Q: The target is a ribosomal protein eL8/eL30/eS12/Gadd45 domain-containing protein from Ligilactobacillus pobuzihii: MRARKVITGTDTVLKQVRARQVVLVFVANNCAENTRKRFNDKCRSYDISLSQVYSEREISTAIGQKRSVIAVTDKGFGRKMLELLST

The starting binder is a nanobody, numbered sequentially along its chain: QVQLVESGGGLVQAGGSLRLSCAASGLTSRKYSVGWFRQAPGKEREFVAAINYRGITDYADSVKGRFTISRDNSKNTQYLQMNSLKPEDTAVYYCAATLVDYTRDDELYIYWGQGTQVTVSS

This is the structural model for those sequences.
Amino acid sequence: MRARKVITGTDTVLKQVRARQVVLVFVANNCAENTRKRFNDKCRSYDISLSQVYSEREISTAIGQKRSVIAVTDKGFGRKMLELLST
Amino acid sequence: QVQLVESGGGLVQAGGSLRLSCAASGLTSRKYSVGWFRQAPGKEREFVAAINYRGITDYADSVKGRFTISRDNSKNTQYLQMNSLKPEDTAVYYCAATLVDYTRDDELYIYWGQGTQVTVSS
């Protein structure tokens, strides 16, 4: 289920943000500062929702793969991830 | 467990001001963004303003320049100062919280208050 609705990888996710093909991006809070700033700027410009609250470990645990940048394409799935990570 | 309680709504004449408050309890040490949405009768709920844990704000175009969102982390409370009010601002105003740093999408807000009525008379 998770992999079906999830896009991973910094460059791939940025491409999809510019194309407005994703609904929520997670960038690990322990990513490099320039990566975090790039996503802040692009997500705001394209009106794409962005969370930077979670560490790479927390994101990786939620999706079962080691990743620091992911995006979801489905709002329902995105909301469920936020609910799980808020507990 | 998490509760958001709005206050400060009421009746005001056009051109007037109100300050809404949103007091939060039960939120953990996680970094939450807090926002306001509003719903007028017969209309869909719409985004008004939000402030994230770093203090970065976002405003709907219809309120930019008239409304100011702020937060007092020591009181776990955020405020919406509404100036130059228009009859079109009449709605129930809801505060909400999310772990998303930037979003205008009400479906990505997890916790919601019960709402406070704002009525702007002409």

How does it sit on the target?

A: All structures and binding outcomes here are computed rather than measured. The binder's CDR3 loop makes most of the contacts. Its Asp101 and Tyr102 form backbone hydrogen bonds with Leu50 in a target strand, Val100 and Leu108 rest against the target's Leu24 and Leu82, and Asp105 forms a salt bridge with target Lys75. CDR2 reaches the target's Arg44 and Val53.

Q: With that design as the template, would binding stay the same if V100L were the only difference?

A: No, predicted binding increases, and this becomes the template. Leucine keeps valine's contacts with target Leu24, Leu50 and Leu82 and trades Ser49 for Ser51. The longer side chain may fill this hydrophobic patch better, outweighing the loss of CDR2's bonds to target Arg44 and a backbone hydrogen bond from binder Leu99.

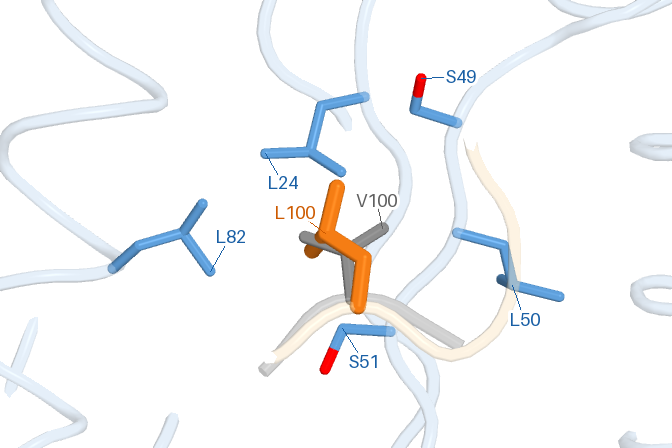
V100L with target Leu24, Leu50 and Leu82, showing the old side chain in gray, the new one in orange and target residues in blue. Here and below, any dashes link polar atoms that lie close in one sampled model; a bond that most other predictions lack is treated as absent in the text.

Q: Is D105G a gain or a loss for binding?

A: A predicted loss, so the template stays. Asp105 lies against target Lys75 and pairs with its positive charge. Glycine has no side chain and makes no lasting contact, which probably accounts for the drop.

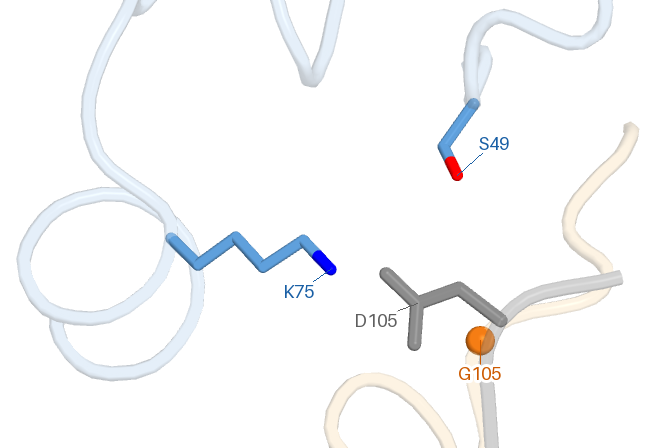
D105G beside target Ser49 and Lys75.

Q: What does K31L, in CDR1, do to binding?

A: Nothing notable; predicted binding holds steady, and the substitution is not kept. Lysine only grazes target Val53, whereas leucine settles against it, but that extra contact seems to add little.

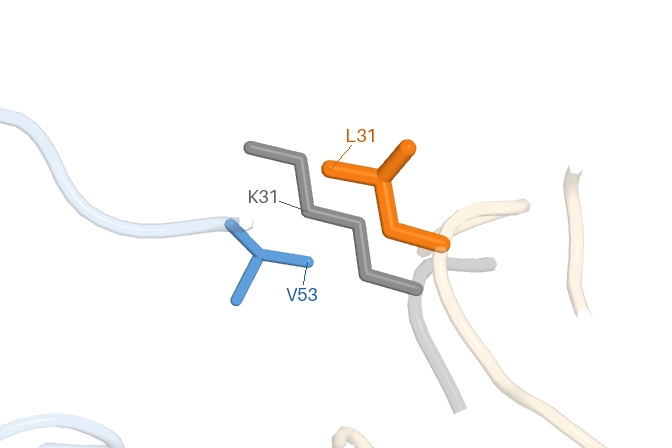
K31L beside target Val53.

Q: How would you describe the impact of L108I?

A: Strongly negative in the prediction, so leucine stays. In this template, Leu108 only brushes target Val23, Ser49, Lys75 and Arg79. Isoleucine sits just as loosely against Leu24, Ser49, Arg79 and Leu82, and binder Asp101 loses its packing against target Ser51. Branching close to the backbone may suit the loop poorly, though the contacts hardly explain so large a loss.

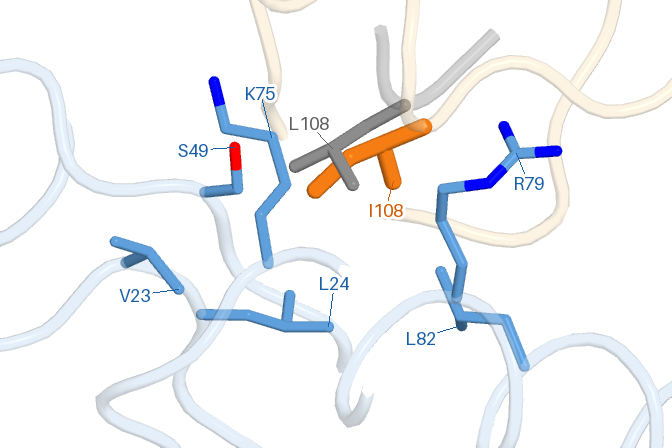
L108I among target Val23, Leu24, Arg79 and Leu82.

Q: How would binding shift if the binder took on Y102R?

A: It is expected to weaken sharply, so tyrosine stays. Tyr102 lies against target Arg44, Asp47 and Ile48 and hydrogen-bonds to Asp47. Arginine keeps the backbone bond to target Leu50 and gains a salt bridge with Asp47, but packs only against Arg44. The charge pair apparently cannot replace the ring's broad contact.

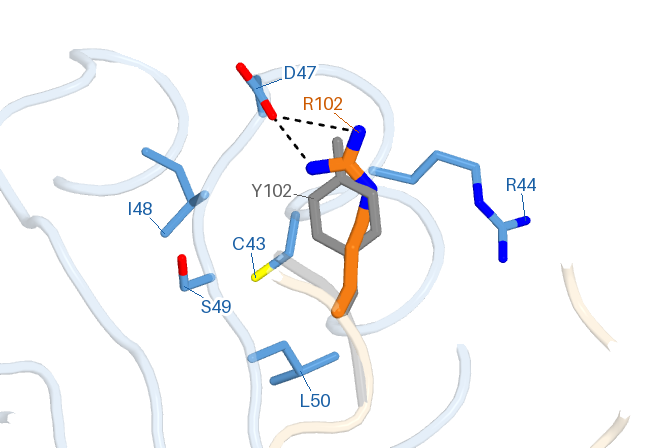
Y102R with target Arg44, Asp47, Ile48 and Leu50.

Q: How would L100N/D101L/R104N/L108M change the interaction?

A: It is predicted to weaken it greatly, and none of these is kept. The variant cannot be placed reliably, so its contacts are unknown. In the template, Leu100 and Asp101 hold the target strand around Leu50, while Arg104 and Leu108 touch lightly. Polar asparagine in the hydrophobic patch is a plausible problem, but this step does not isolate it.

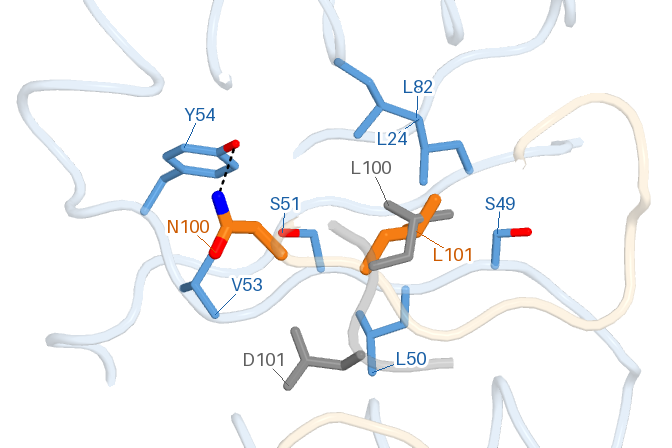
D101L and L100N with target Leu24, Leu50, Ser51 and Leu82.

Q: If L108F were the only difference from the template, would binding remain the same?

A: No, modelled binding increases, and this is the new template. Where leucine makes glancing contacts, phenylalanine nestles against target Leu24, Ser49, Lys75, Gly78, Arg79 and Leu82. The ring seems to fill the space between the target's strands and helix, even though binder Asp105 and Glu107 lose their packing against Lys75.

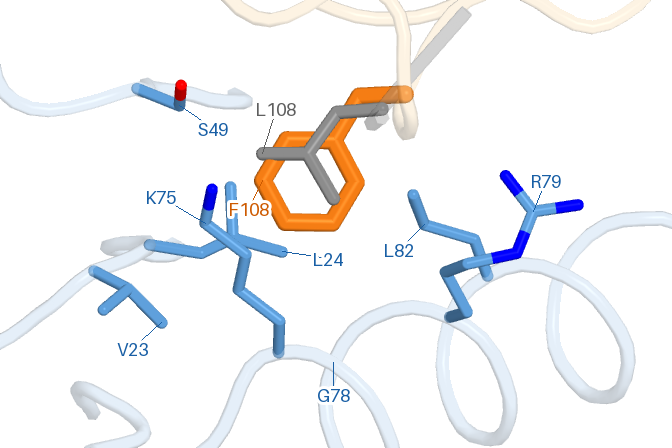
L108F among target Leu24, Lys75, Gly78, Arg79 and Leu82.

Q: Is N52D/E107D/F108L/Y109D a gain or a loss?

A: A large predicted loss, with no dependable binding arrangement, so the template stands. In the template, Asn52 skims target Arg44, Glu107 skims Lys75 and Arg79, and Tyr109 has no stable contact. Giving up the well-packed Phe108 reverses the previous gain and probably contributes, but the other substitutions may also cost something.

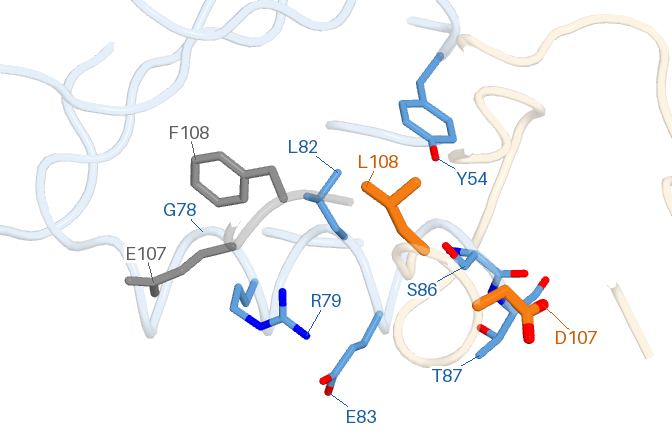
F108L and E107D, with the variant laid onto the earlier design's pose, near target Gly78, Arg79 and Leu82.

Q: What does Y32R/L99T/D101E/I110L do to binding?

A: It strengthens predicted binding, and all four enter the template. Thr99 hydrogen-bonds to target Tyr54, which leucine only grazes. Glu101 keeps the backbone bond to target Leu50 and shifts its packing from Ser51 and Gln52 to Asn40 and Leu50. Leu110 meets target Arg79, Leu82 and Glu83, where isoleucine has no steady hold. Position 32 makes no lasting contact either way.

Elsewhere, binder Arg30 gains contact with target Tyr54 and a salt bridge with Glu58, and binder Asp105 again leans on Lys75. The broader interface may explain the gain, but no single substitution can be credited.

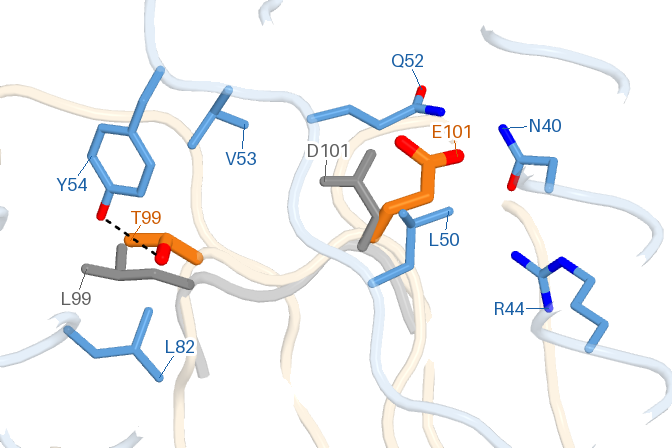
D101E and L99T with target Asn40, Leu50, Gln52 and Tyr54.

Q: What is the impact of Y53K/L100F/Y102I/L110W?

A: Very negative, by prediction, and the set is dropped. It alters the residues that cover the target's Val53, its Leu24 patch, its Asp47 loop and its helix around Leu82. No trustworthy placement emerges, so the loss cannot be traced to particular new contacts.

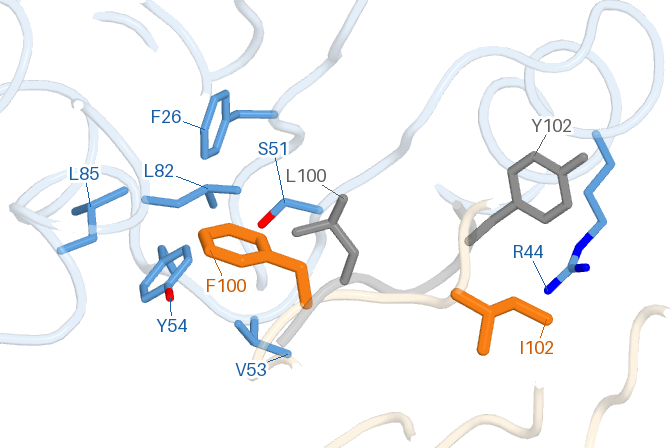
L100F and Y102I, with the variant laid onto the earlier design's pose, near target Arg44, Ser51 and Leu82.

Q: How would binding shift with L100Y/Y102G/R104W/Y109G?

A: It is expected to fall steeply, so the template is unchanged. The binder shifts on the target. Tyr100 lies against target Leu82, Glu83 and Ser86, away from Leu24, and Gly102 loses tyrosine's packing and hydrogen bonds. Positions 104 and 109 lose their light contacts. New interactions, including a salt bridge from binder Lys31 to target Glu58, apparently do not compensate.

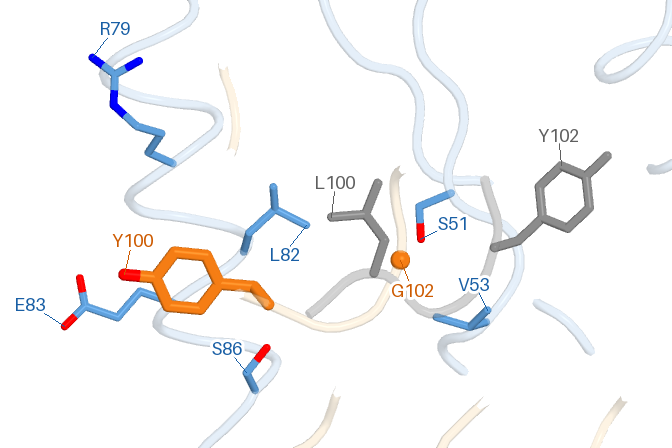
L100Y and Y102G, with the old binder laid onto the new pose, near target Val53, Leu82, Glu83 and Ser86.

Q: How would R104H/F108G/L110T/Y111W change the interaction?

A: It would weaken it greatly in the model, and it is not kept. Gly108 retains only a faint touch on target Leu82, and Thr110 loses leucine's hold on Arg79, Leu82 and Glu83. Binder positions 104 and 111 have little contact before or after, so lost packing along the target helix is the likeliest cause.

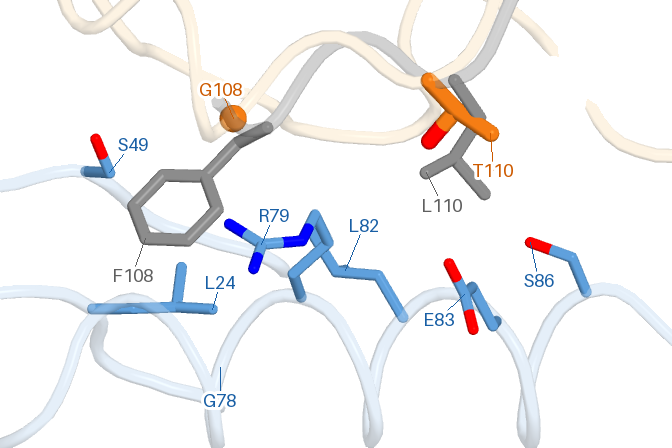
F108G and L110T with target Leu24, Arg79, Leu82 and Glu83.

Q: With R54L alone, in CDR2, would binding remain the same?

A: Yes, predicted binding is about the same, and the template keeps arginine. Arg54 just reaches target Gln52, and leucine makes no stable contact, so there seems little to lose. Binder Glu101 moves its side-chain contacts from target Asn40 and Leu50 to Gln52.

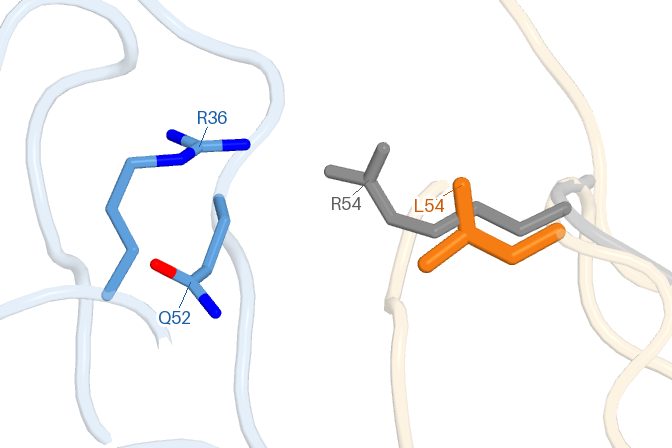
R54L near target Arg36 and Gln52.

Q: Is Y102I by itself a gain or a loss?

A: A computed loss, so tyrosine remains. Isoleucine keeps the backbone bond to target Leu50 and fits against Asn40, Cys43, Arg44 and Leu50, but gives up Ile48 and Asp47, including the hydrogen bond. Neighbouring binder Glu101 also loses packing. Hydrophobic contact alone seems a poor substitute for tyrosine's reach and hydroxyl.

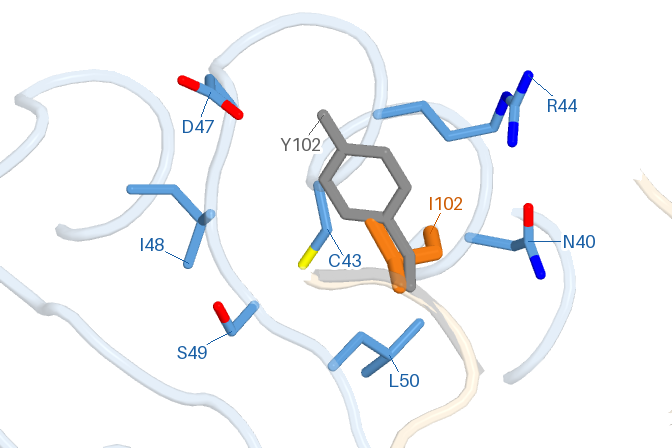
Y102I among target Asn40, Cys43, Arg44, Asp47 and Leu50.

Q: What does Y53G/I56V/D105T/L110M do to binding?

A: Predicted binding holds roughly steady, and the set is not adopted. Gly53 loses contact with target Val53, which binder Arg30 picks up, and position 56 still skims target Arg44. Thr105 stays against target Lys75 without the salt bridge, and Met110 covers the same residues as leucine. Binder Thr99 loses its hydrogen bond. The lost contacts may be dispensable, or the changes may offset one another.

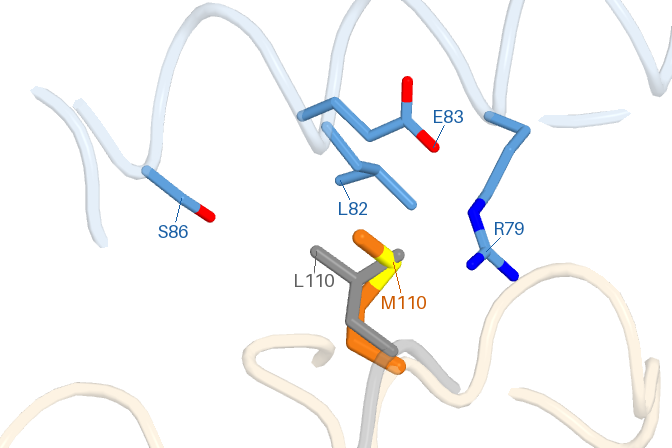
L110M against target Arg79, Leu82 and Glu83.

Q: How would you describe the impact of L100F/D106L/E107D/F108Y?

A: Heavily negative in the model, so the template stands. Phe100 still occupies the hydrophobic patch, but Tyr108 packs only against target Ser49 and Leu82. Asp107 forms a salt bridge with target Lys75 while losing Arg79, and binder positions 106 and 110 also lose contact with that arginine. Two enlarged side chains may crowd the same patch, though neither is tested alone.

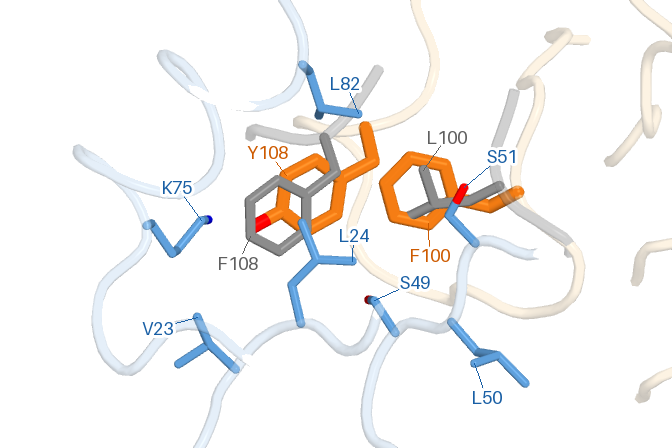
F108Y and L100F with target Leu24, Ser49, Leu50 and Leu82.

Q: How would binding shift if the binder took on Y102F/T103I/R104K/D105Q?

A: It is predicted to drop sharply, and nothing carries forward. Phe102 retains only the packing against target Arg44, Ile103 loses threonine's hydrogen bond to target Ser49, and Gln105 merely brushes target Lys75. Lys104 loses arginine's faint contacts. Removing several polar attachments together probably loosens this stretch of CDR3.

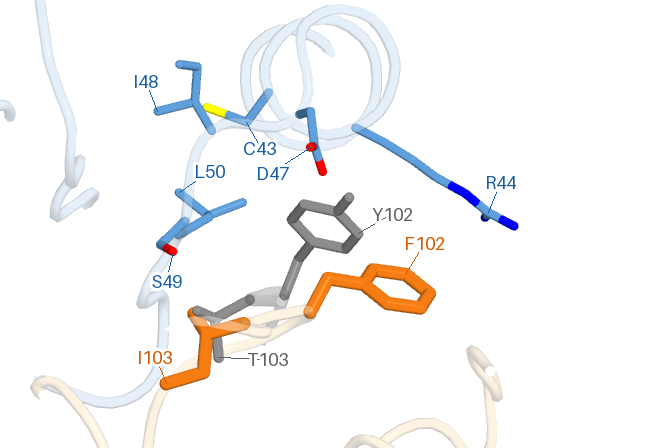
Y102F and T103I with target Arg44, Asp47, Ser49 and Leu50.

Q: How would D105E change the interaction?

A: It is not expected to change it appreciably, so aspartate stays. Glutamate preserves both the packing and the salt bridge with target Lys75, whose flexible side chain can presumably accommodate the extra length.

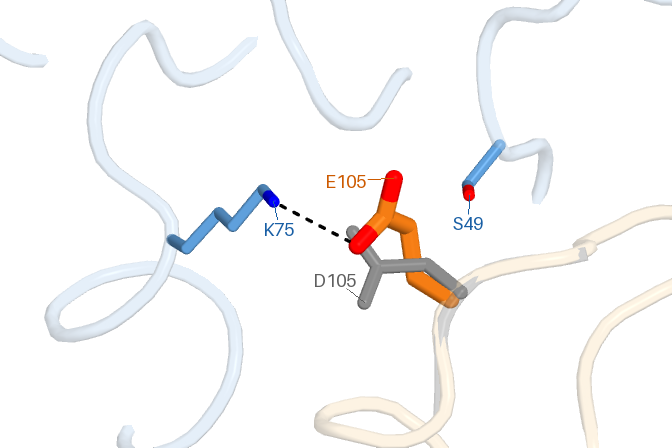
D105E beside target Ser49 and Lys75.

Q: If E107R were the only difference, would binding remain the same?

A: Yes, computed binding is about the same, and glutamate stays. Both residues lie against target Lys75 and Arg79 and hydrogen-bond to Arg79 through their backbone. Those contacts need no particular charge, which may be why the reversal is tolerated.

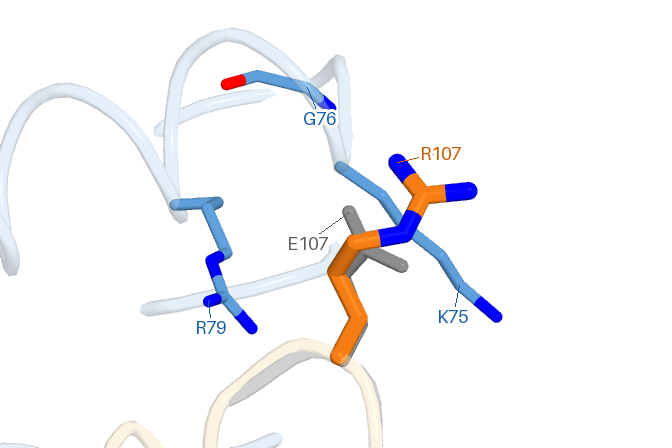
E107R beside target Lys75, Gly76 and Arg79.

Q: Which design comes out best overall?

A: The one carrying Y32R/L99T/V100L/D101E/L108F/I110L, predicted to bind far better than the start: QVQLVESGGGLVQAGGSLRLSCAASGLTSRKRSVGWFRQAPGKEREFVAAINYRGITDYADSVKGRFTISRDNSKNTQYLQMNSLKPEDTAVYYCAATTLEYTRDDEFYLYWGQGTQVTVSS

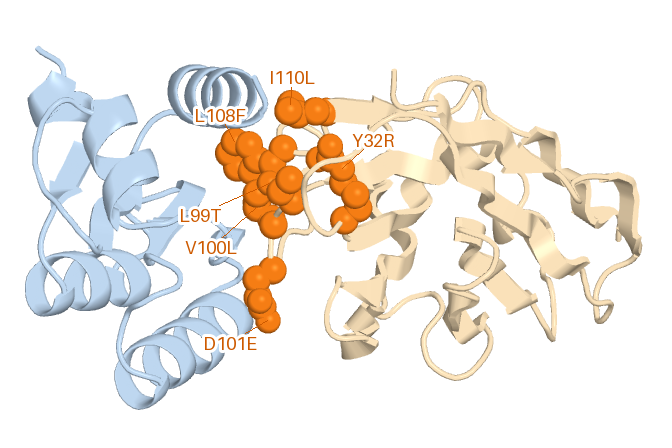
The whole final complex, with the target pale blue, the binder pale orange and side chains that differ from the start as orange spheres.

Q: What does this target want from a binder?

A: The predictions favor a CDR3 that pairs its backbone at positions 101 and 102 with target Leu50 and covers the hydrophobic surface around target Leu24 and Leu82. On the binder, leucine at 100 and phenylalanine at 108 each help on their own. Tyrosine at 102 outperforms arginine and isoleucine, probably by combining broad packing with a hydrogen bond to target Asp47.

Around that core, they favor a side chain at binder position 105 that stays against target Lys75, with either acidic residue serving. Leucine or methionine at 110 and a hydrogen-bonding threonine at 103 also appear suitable, though that evidence comes from combined substitutions. Positions 31, 54 and 107 tolerate the single changes tried.

The predictions argue against glycine at 105 and isoleucine at 108, and against combinations that remove the ring at 108, replace Tyr102, or put a polar or aromatic residue at 100.